# Substitutions in a minibinder against a nucleotidyl transferase domain protein

The target is the polymerase nucleotidyl transferase domain-containing protein of Galliscardovia ingluviei.

Target sequence: MLSVQEIGDIAAPIARKVGVSELYLFGSQAKGTATSSSDIDFIYDFPENLSMSERAQNSRALRAKLREAFGTDVDMIRKTYLTEKKSDPMSELMRVAFVSDLNTYTVYRIV

Starting binder: MRRQIREVKRQIKELEDTAKEALAYFKSKVGDIPEARKLIRRMSNIVFELEDLRKNVNDLEELRESYADLRRRTRKTRREMQRYLIALARAQ

In silico complex, binder last:
């Protein structure tokens, strides 16, 4: 079982190499409820100067590199998907519910 | 090429709608159960990624690569949701 600190030490240099400007740990690892089979859950974002194509390419690379480094599945969500209001009503309800759950525990900033 | 981009975006929209329907169905069956929250979050993120891809990306190669990735992730998550629902029904 990796601590939050150990997860951060592994993930931070990987994220920086792919151009991530923000990285946060959330989910069961952040809550302290993870088991040895648990995924690792990250919120991330890039600087505003990257093109949409560059962001998409680098997101796929980040996921692959984190999966390799941790030897387990990882879930990653861009911060803007959570902070920006959606025009579609169903998507907006999903966003609000996601954020409401995140507000129930400590999320740890890694980068 | 514009025509190929429109076709890929149509496929992305179809997958987006499929993911939304699967998510709505799953939520209707599981209610507010903590064990299901990871799958709900994962599918929600897939929907957000599909919307972003469809609305904001116009490079054909990137559209195709991201669509293939999101299609695989959607199918995997749907299978996990189905397995969870079967397990839940058997525990009833």
């Amino acid at each position: 079982m990796l601590s939050v600190q150990e997860i951060g030490d592994i993930a931070a240099p990987i994220a920086r190499k792919v151009g991530v400007s923000e990285l946060y740990l959330f989910g069961s690892q952040a809550k302290g409820t993870a088991t040895s089979s648990s995924d690792i859950d990250f919120i991330y974002d890039f600087p505003e100067n990257l093109s949409m194509s560059e962001r998409a390419q680098n997101s796929r690379a980040l996921r692959a590199k984190l999966r390799e480094a941790f030897g387990t599945d990882v879930d990653m969500i861009r911060k803007t998907y959570l902070t920006e209001k959606k025009s579609d009503p169903m998507s907006e309800l999903m966003r609000v519910a996601f954020v409401s759950d995140l507000n129930t525990y400590t999320v740890y900033r890694i980068v | 090429m514009r025509r190929q981009i429109r076709e890929v975006k149509r496929q992305i929209k179809e997958l987006e709608d499929t993911a939304k329907e699967a998510l709505a169905y799953f939520k209707s069956k599981v209610g507010d159960i903590p064990e299901a929250r990871k799958l709900i979050r994962r599918m929600s993120n897939i929907v957000f990624e599909l919307e972003d891809l469809r609305k904001n990306v116009n490079d054909l190669e990137e559209l195709r690569e991201s669509y293939a990735d999101l299609r695989r992730r959607t199918r995997k998550t749907r299978r996990e949701m189905q397995r969870y629902l079967i397990a839940l029904a058997r525990a009833q």

Every structure and outcome here is a computed prediction, and none comes from an experiment.

## Arg42His, Phe48Lys and Lys55Tyr

Problem: On binder helix 2, Arg42 forms salt bridges with target Asp39 and Asp75, Phe48 nestles among target Ile77, Tyr81, Lys86, Ser91, Met94 and Arg95, and Lys55 grazes target Ser87. What do Arg42His, Phe48Lys and Lys55Tyr do together?

Solution: The modelled interaction gets far weaker, and the starting design remains the incumbent. The candidate cannot be placed reliably. Putting a charge in a largely hydrophobic pocket is a plausible cause, though the substitutions are not separated.

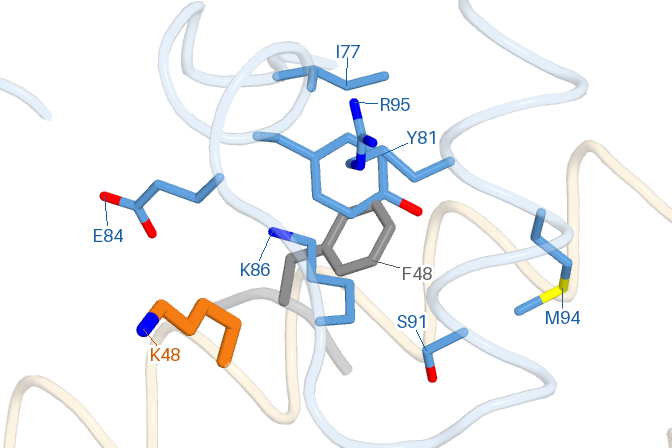
Phe48Lys near target Tyr81, Met94 and Arg95, with the old side chain gray, the new one orange and target residues blue. Each close-up shows one of several predicted models, with close polar atoms joined by dashes; the description keeps to bonds found in a majority of the models.

## Ala24Leu

Problem: Ala24, on binder helix 1, only just reaches target Met90. How does Ala24Leu fare?

Solution: The modelled interaction strengthens, making this candidate the incumbent. Leu24 rests against Met90, probably because its longer hydrophobic side chain spans the gap. Binder Lys20 trades Met90 for a hydrogen bond to target Ser91, while binder Arg41 and Ser44 gain contact with target Tyr105 and Phe98, respectively.

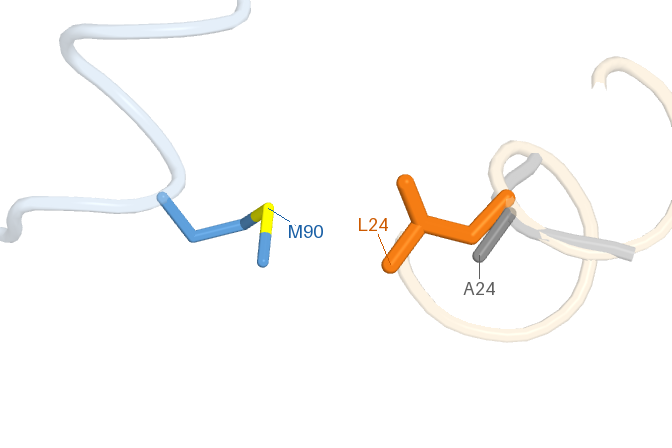
Ala24Leu beside target Met90.

## Ile12Val, Ser44Thr and Gln82Glu

Problem: Binder Ser44, on helix 2, lies against target Phe98, while binder Ile12 (helix 1) and Gln82 (helix 3) make no lasting target contact. What follows from Ile12Val, Ser44Thr and Gln82Glu?

Solution: The modelled interaction gets stronger, and all three join Leu24 in the incumbent. Thr44 still meets Phe98, now joined by binder Asn45, and binder Arg41 adds target Ile77 and Leu102, although helix 1 loses some contacts. Threonine's extra methyl group may suit the aromatic surface, but no single substitution can be credited.

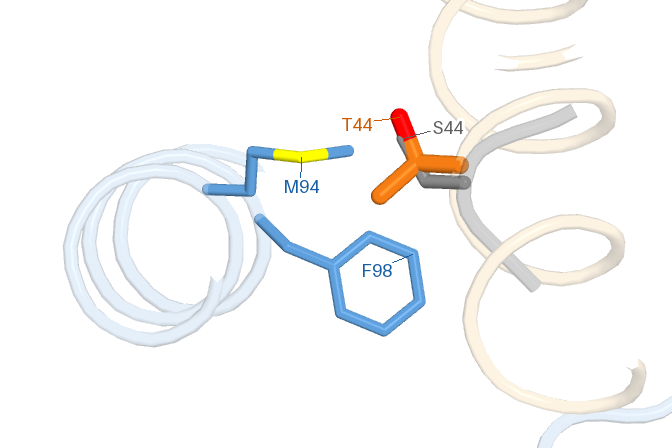
Ser44Thr beside target Met94 and Phe98.

## Arg37Asp, Phe48Arg and Asn56Arg

Problem: Along binder helix 2, Arg37 pairs with target Asp101 and hydrogen-bonds to Thr104 and Tyr105. Binder Phe48 now touches target Tyr81, Lys86, Met94, Arg95 and Phe98, and binder Asn56 meets target Met52. What happens with Arg37Asp, Phe48Arg and Asn56Arg?

Solution: A far weaker modelled interaction leaves the incumbent in place. No dependable arrangement emerges, so repulsion between binder Asp37 and target Asp101, and loss of the aromatic ring, are only possible explanations.

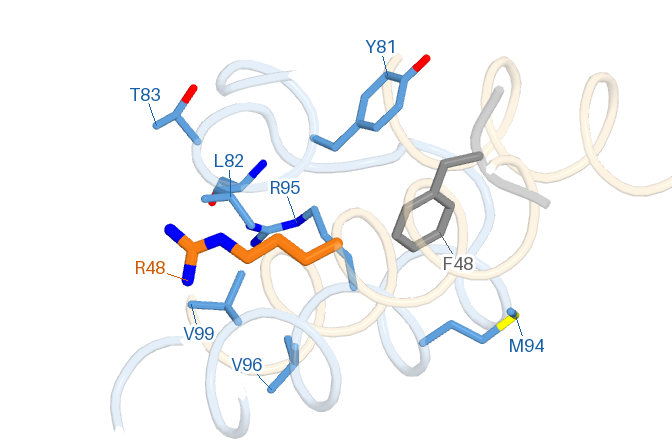
Phe48Arg, with the candidate laid onto the incumbent's pose, near target Tyr81, Met94 and Arg95.

## Arg42Gln

Problem: Binder Arg42 forms a salt bridge with target Asp75. What does the neutral replacement Arg42Gln do?

Solution: The modelled interaction is about the same, and the incumbent stays. Gln42 touches Asp75 and hydrogen-bonds to it, which suggests that an uncharged donor can stand in for the salt bridge.

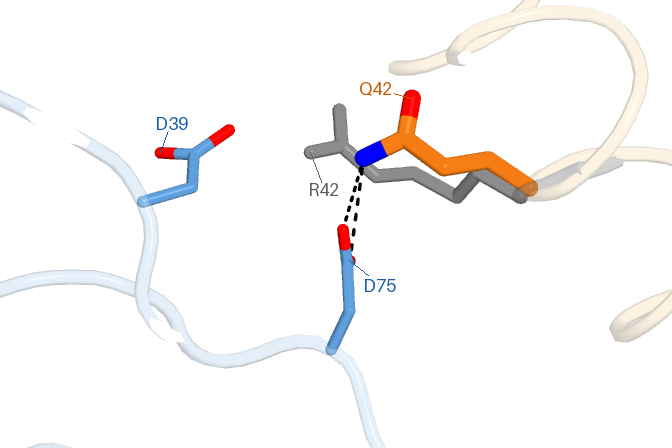
Arg42Gln with target Asp39 and Asp75.

## Arg41Val, Phe48Arg and Glu49Lys

Problem: Binder Arg41, on helix 2, lies against target Phe26, Ile77, Phe98 and Leu102, pairs with Asp41 and Asp101, and hydrogen-bonds to Tyr105. Binder Phe48 occupies its pocket, and neighboring Glu49 pairs with target Arg63 and touches Tyr81. How do Arg41Val, Phe48Arg and Glu49Lys fare?

Solution: The modelled interaction weakens sharply, and the candidate is dropped. Its position on the target is uncertain. Valine cannot supply arginine's salt bridges and target Arg63 could repel Lys49, so these changes may compound the loss of the ring.

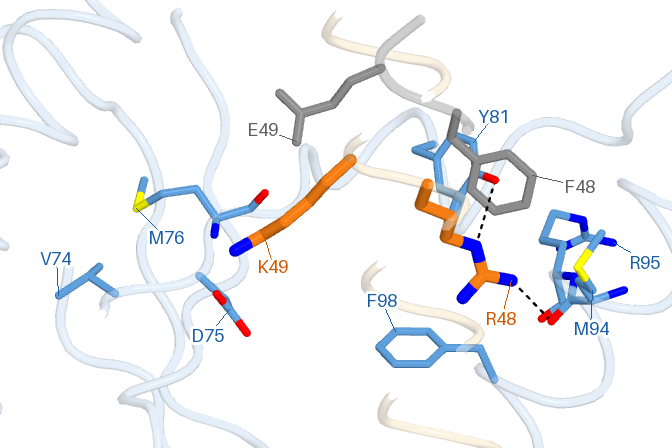
Phe48Arg and Glu49Lys with target Met76, Tyr81, Met94 and Phe98.

## Glu51Asp, Glu65Met and Arg73Asn

Problem: Binder Glu51, on helix 2, forms a salt bridge with target Lys86. On binder helix 3, Glu65 touches target Arg60, and Arg73 lies against target Arg63 despite their like charges. What results from Glu51Asp, Glu65Met and Arg73Asn?

Solution: The incumbent stays, as the modelled interaction gets weaker. Met65 still touches Arg60, but Asp51 and Asn73 have no stable partners, and binder Val57 and Ser66 lose contacts. The shorter side chains at 51 and 73 may fail to reach the target.

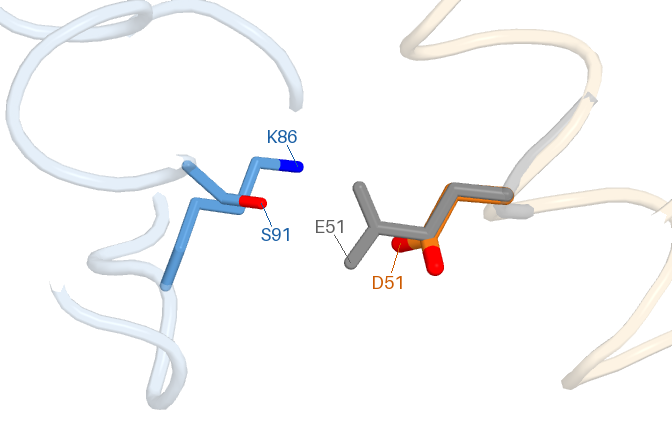
Glu51Asp near target Lys86 and Ser91.

## Lys76His

Problem: Lys76, on binder helix 3, pairs with target Asp73. What does Lys76His change?

Solution: The modelled interaction holds roughly steady, and the substitution is not kept. His76 has no consistent target contact, while binder Lys38 settles against target Asp39. The lost salt bridge probably contributes little, as is common at an interface's edge.

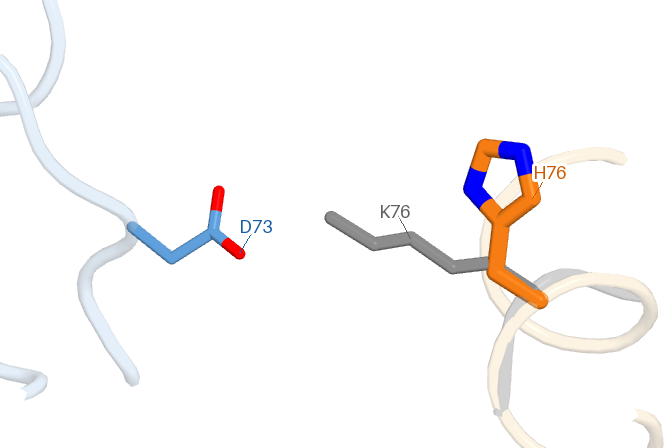
Lys76His near target Asp73.

## Phe48Arg

Problem: Binder Phe48 sits among target Tyr81, Lys86, Met94, Arg95 and Phe98. What does Phe48Arg do alone?

Solution: It weakens the modelled interaction, so phenylalanine stays. Arg48 touches target Tyr81, Ser91, Met94 and Arg95 but no longer Lys86 or Phe98. A flexible, charged side chain probably fills this pocket less well than a hydrophobic ring. The decline is smaller than in the combinations containing Phe48Arg, suggesting that their other substitutions also hurt.

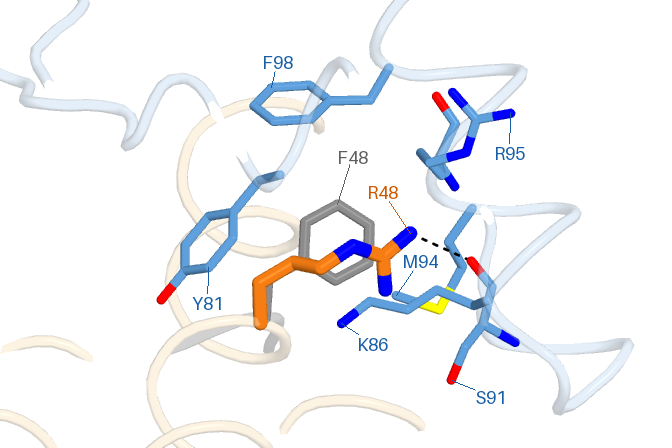
Phe48Arg among target Tyr81, Met94, Arg95 and Phe98.

## Asp59Leu

Problem: Asp59, in the loop between binder helices 2 and 3, brushes target Ser53. How does Asp59Leu compare?

Solution: The modelled interaction is essentially unchanged, and the incumbent stands. Leu59 makes fuller contact with Ser53, but a small polar partner probably offers leucine little hydrophobic surface to bury.

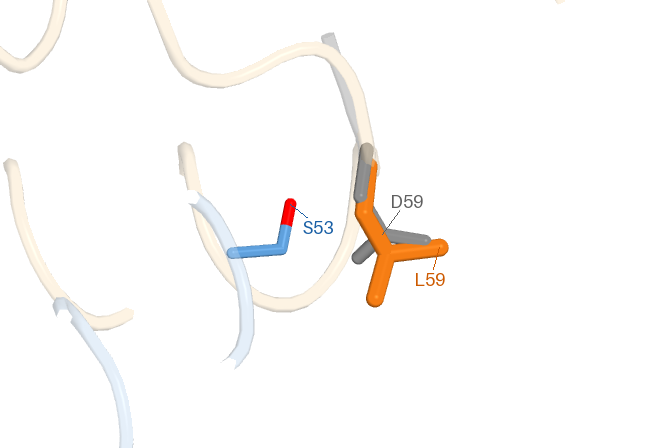
Asp59Leu beside target Ser53.

## Ser66Asp

Problem: Ser66, on binder helix 3, hydrogen-bonds to target Arg60. What comes of Ser66Asp?

Solution: Little changes in the modelled interaction, so serine remains. Binder Asp66 and Glu65 both form salt bridges with Arg60, but binder Asp69 leaves it, and binder Val57 leaves target Met52 and Ser53. The gains and losses may cancel.

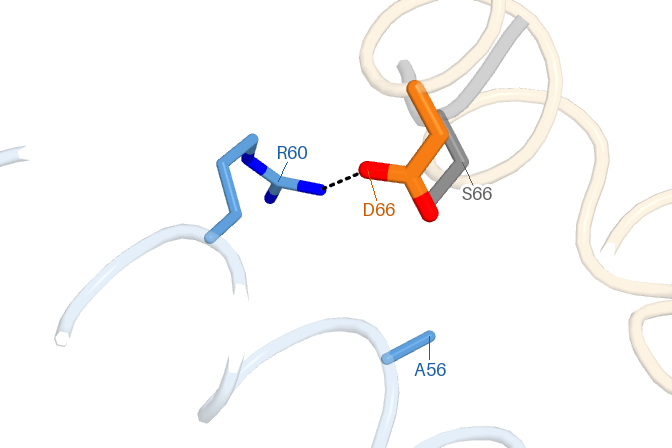
Ser66Asp near target Ala56 and Arg60.

## Asp59Asn

Problem: Binder Asp59 makes only glancing contact with target Ser53. What happens when Asp59Asn removes its charge?

Solution: The modelled interaction stays level, and the incumbent is retained. Asn59 likewise skims Ser53, while binder Lys20 gains contacts and binder Arg41 and Asn45 lose some. As with leucine, the result suggests that this position needs no charge.

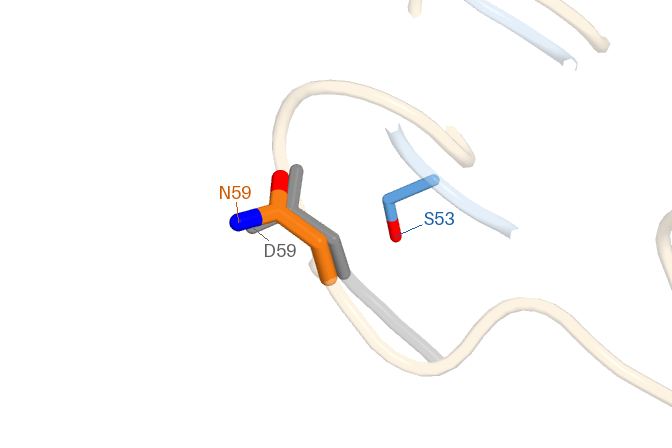
Asp59Asn beside target Ser53.

## Arg42Lys, Phe48Asp and Glu51His

Problem: Binder Arg42 and Glu51 pair with target Asp75 and Lys86, respectively, flanking binder Phe48 in its pocket. What is the effect of Arg42Lys, Phe48Asp and Glu51His?

Solution: The modelled interaction becomes much weaker, and none is kept. Lys42 switches to target Asp39, His51 loses steady contact, and Asp48 pairs with target Lys86 while giving up the pocket. That salt bridge probably cannot repay the lost aromatic packing, though the other substitutions may contribute.

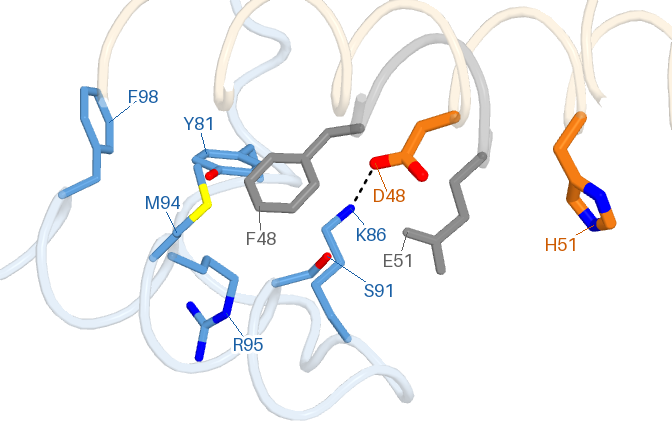
Phe48Asp and Glu51His near target Tyr81, Lys86 and Met94.

## Arg41Ala, Lys55Met and Glu65Ser

Problem: Binder Arg41 links target Asp41 and Asp101 across the hydrophobic surface around Phe98. Binder Lys55 has no regular partner, and binder Glu65 touches target Arg60. How do Arg41Ala, Lys55Met and Glu65Ser fare?

Solution: The candidate is set aside with a far weaker modelled interaction. Ala41 scarcely reaches target Ile77 and Phe98, Met55 stays unengaged, and Ser65 grazes Arg60. Losing arginine's combination of reach and charge is the likeliest cause, although it is not tested alone.

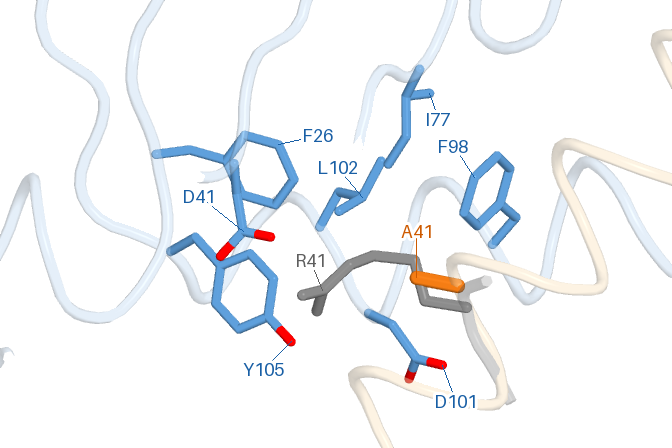
Arg41Ala among target Phe26, Asp41, Phe98 and Asp101.

## Asn45Tyr, Asn58Asp and Arg73Ala

Problem: Binder Asn45, on helix 2, hydrogen-bonds to the backbone of target Met76 and touches Ile77 and Phe98. Binder loop residue Asn58 brushes target Ser53, and binder Arg73 meets target Arg63. What do Asn45Tyr, Asn58Asp and Arg73Ala do?

Solution: They make the modelled interaction far weaker, and the incumbent holds. Tyr45 keeps the backbone bond and touches target Met76, Ile77 and Tyr81, but not Phe98. Asp58 and Ala73 lack lasting contacts, and binder Val57 loses its own. The bulky ring may shift helix 2, but the cause is not isolated.

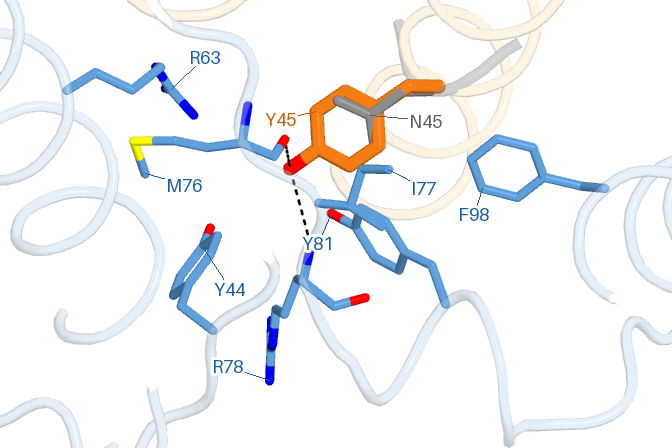
Asn45Tyr near target Met76, Ile77, Tyr81 and Phe98.

## Glu65Gly

Problem: Binder Glu65 rests against target Arg60. What happens when Glu65Gly removes its side chain?

Solution: The modelled interaction is about the same, and glutamate is retained. Gly65 hardly reaches Arg60, so this contact appears dispensable. The declines in the candidates carrying Met65 or Ser65 therefore probably come from their other substitutions.

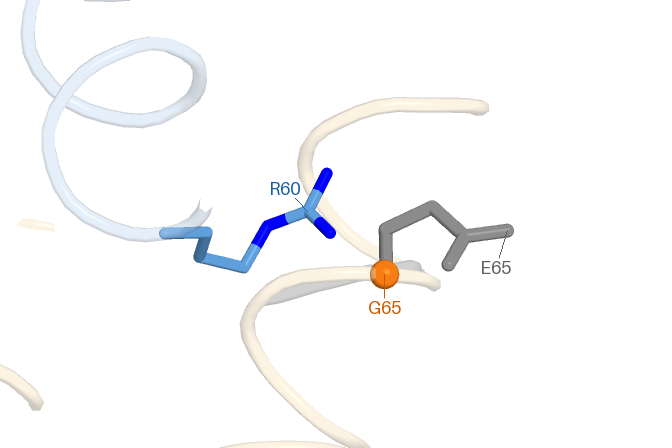
Glu65Gly beside target Arg60.

## What the predictions favor

The best design carries Ile12Val, Ala24Leu, Ser44Thr and Gln82Glu. Its interface is confidently predicted, and its modelled interaction is stronger than the starting design's.

Final binder: MRRQIREVKRQVKELEDTAKEALLYFKSKVGDIPEARKLIRRMTNIVFELEDLRKNVNDLEELRESYADLRRRTRKTRREMERYLIALARAQ

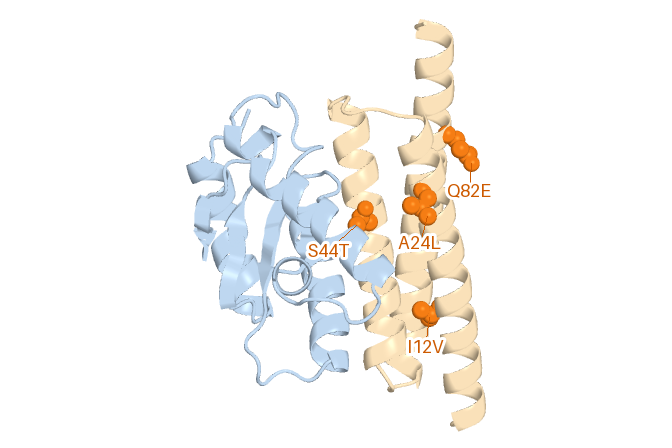
The final complex, with the target pale blue, the binder pale orange and side chains that differ from the start as orange spheres.

The predictions favor an interface built on binder helix 2. They point to a hydrophobic ring at position 48, between target Tyr81, Met94 and Phe98, and to arginine at 41, reaching target Asp41 and Asp101. With less direct support, they favor compact side chains at binder positions 44 and 45, arginine at 37, and glutamates at 49 and 51 facing target Arg63 and Lys86. On helix 1, leucine is preferred to alanine at 24.

Binder positions 42, 59, 65, 66 and 76 tolerate the single substitutions tried, without predicted gain. The predictions disfavor a charge at 48 and, on the evidence of combined substitutions only, a short side chain at 41 or a bulky one at 45.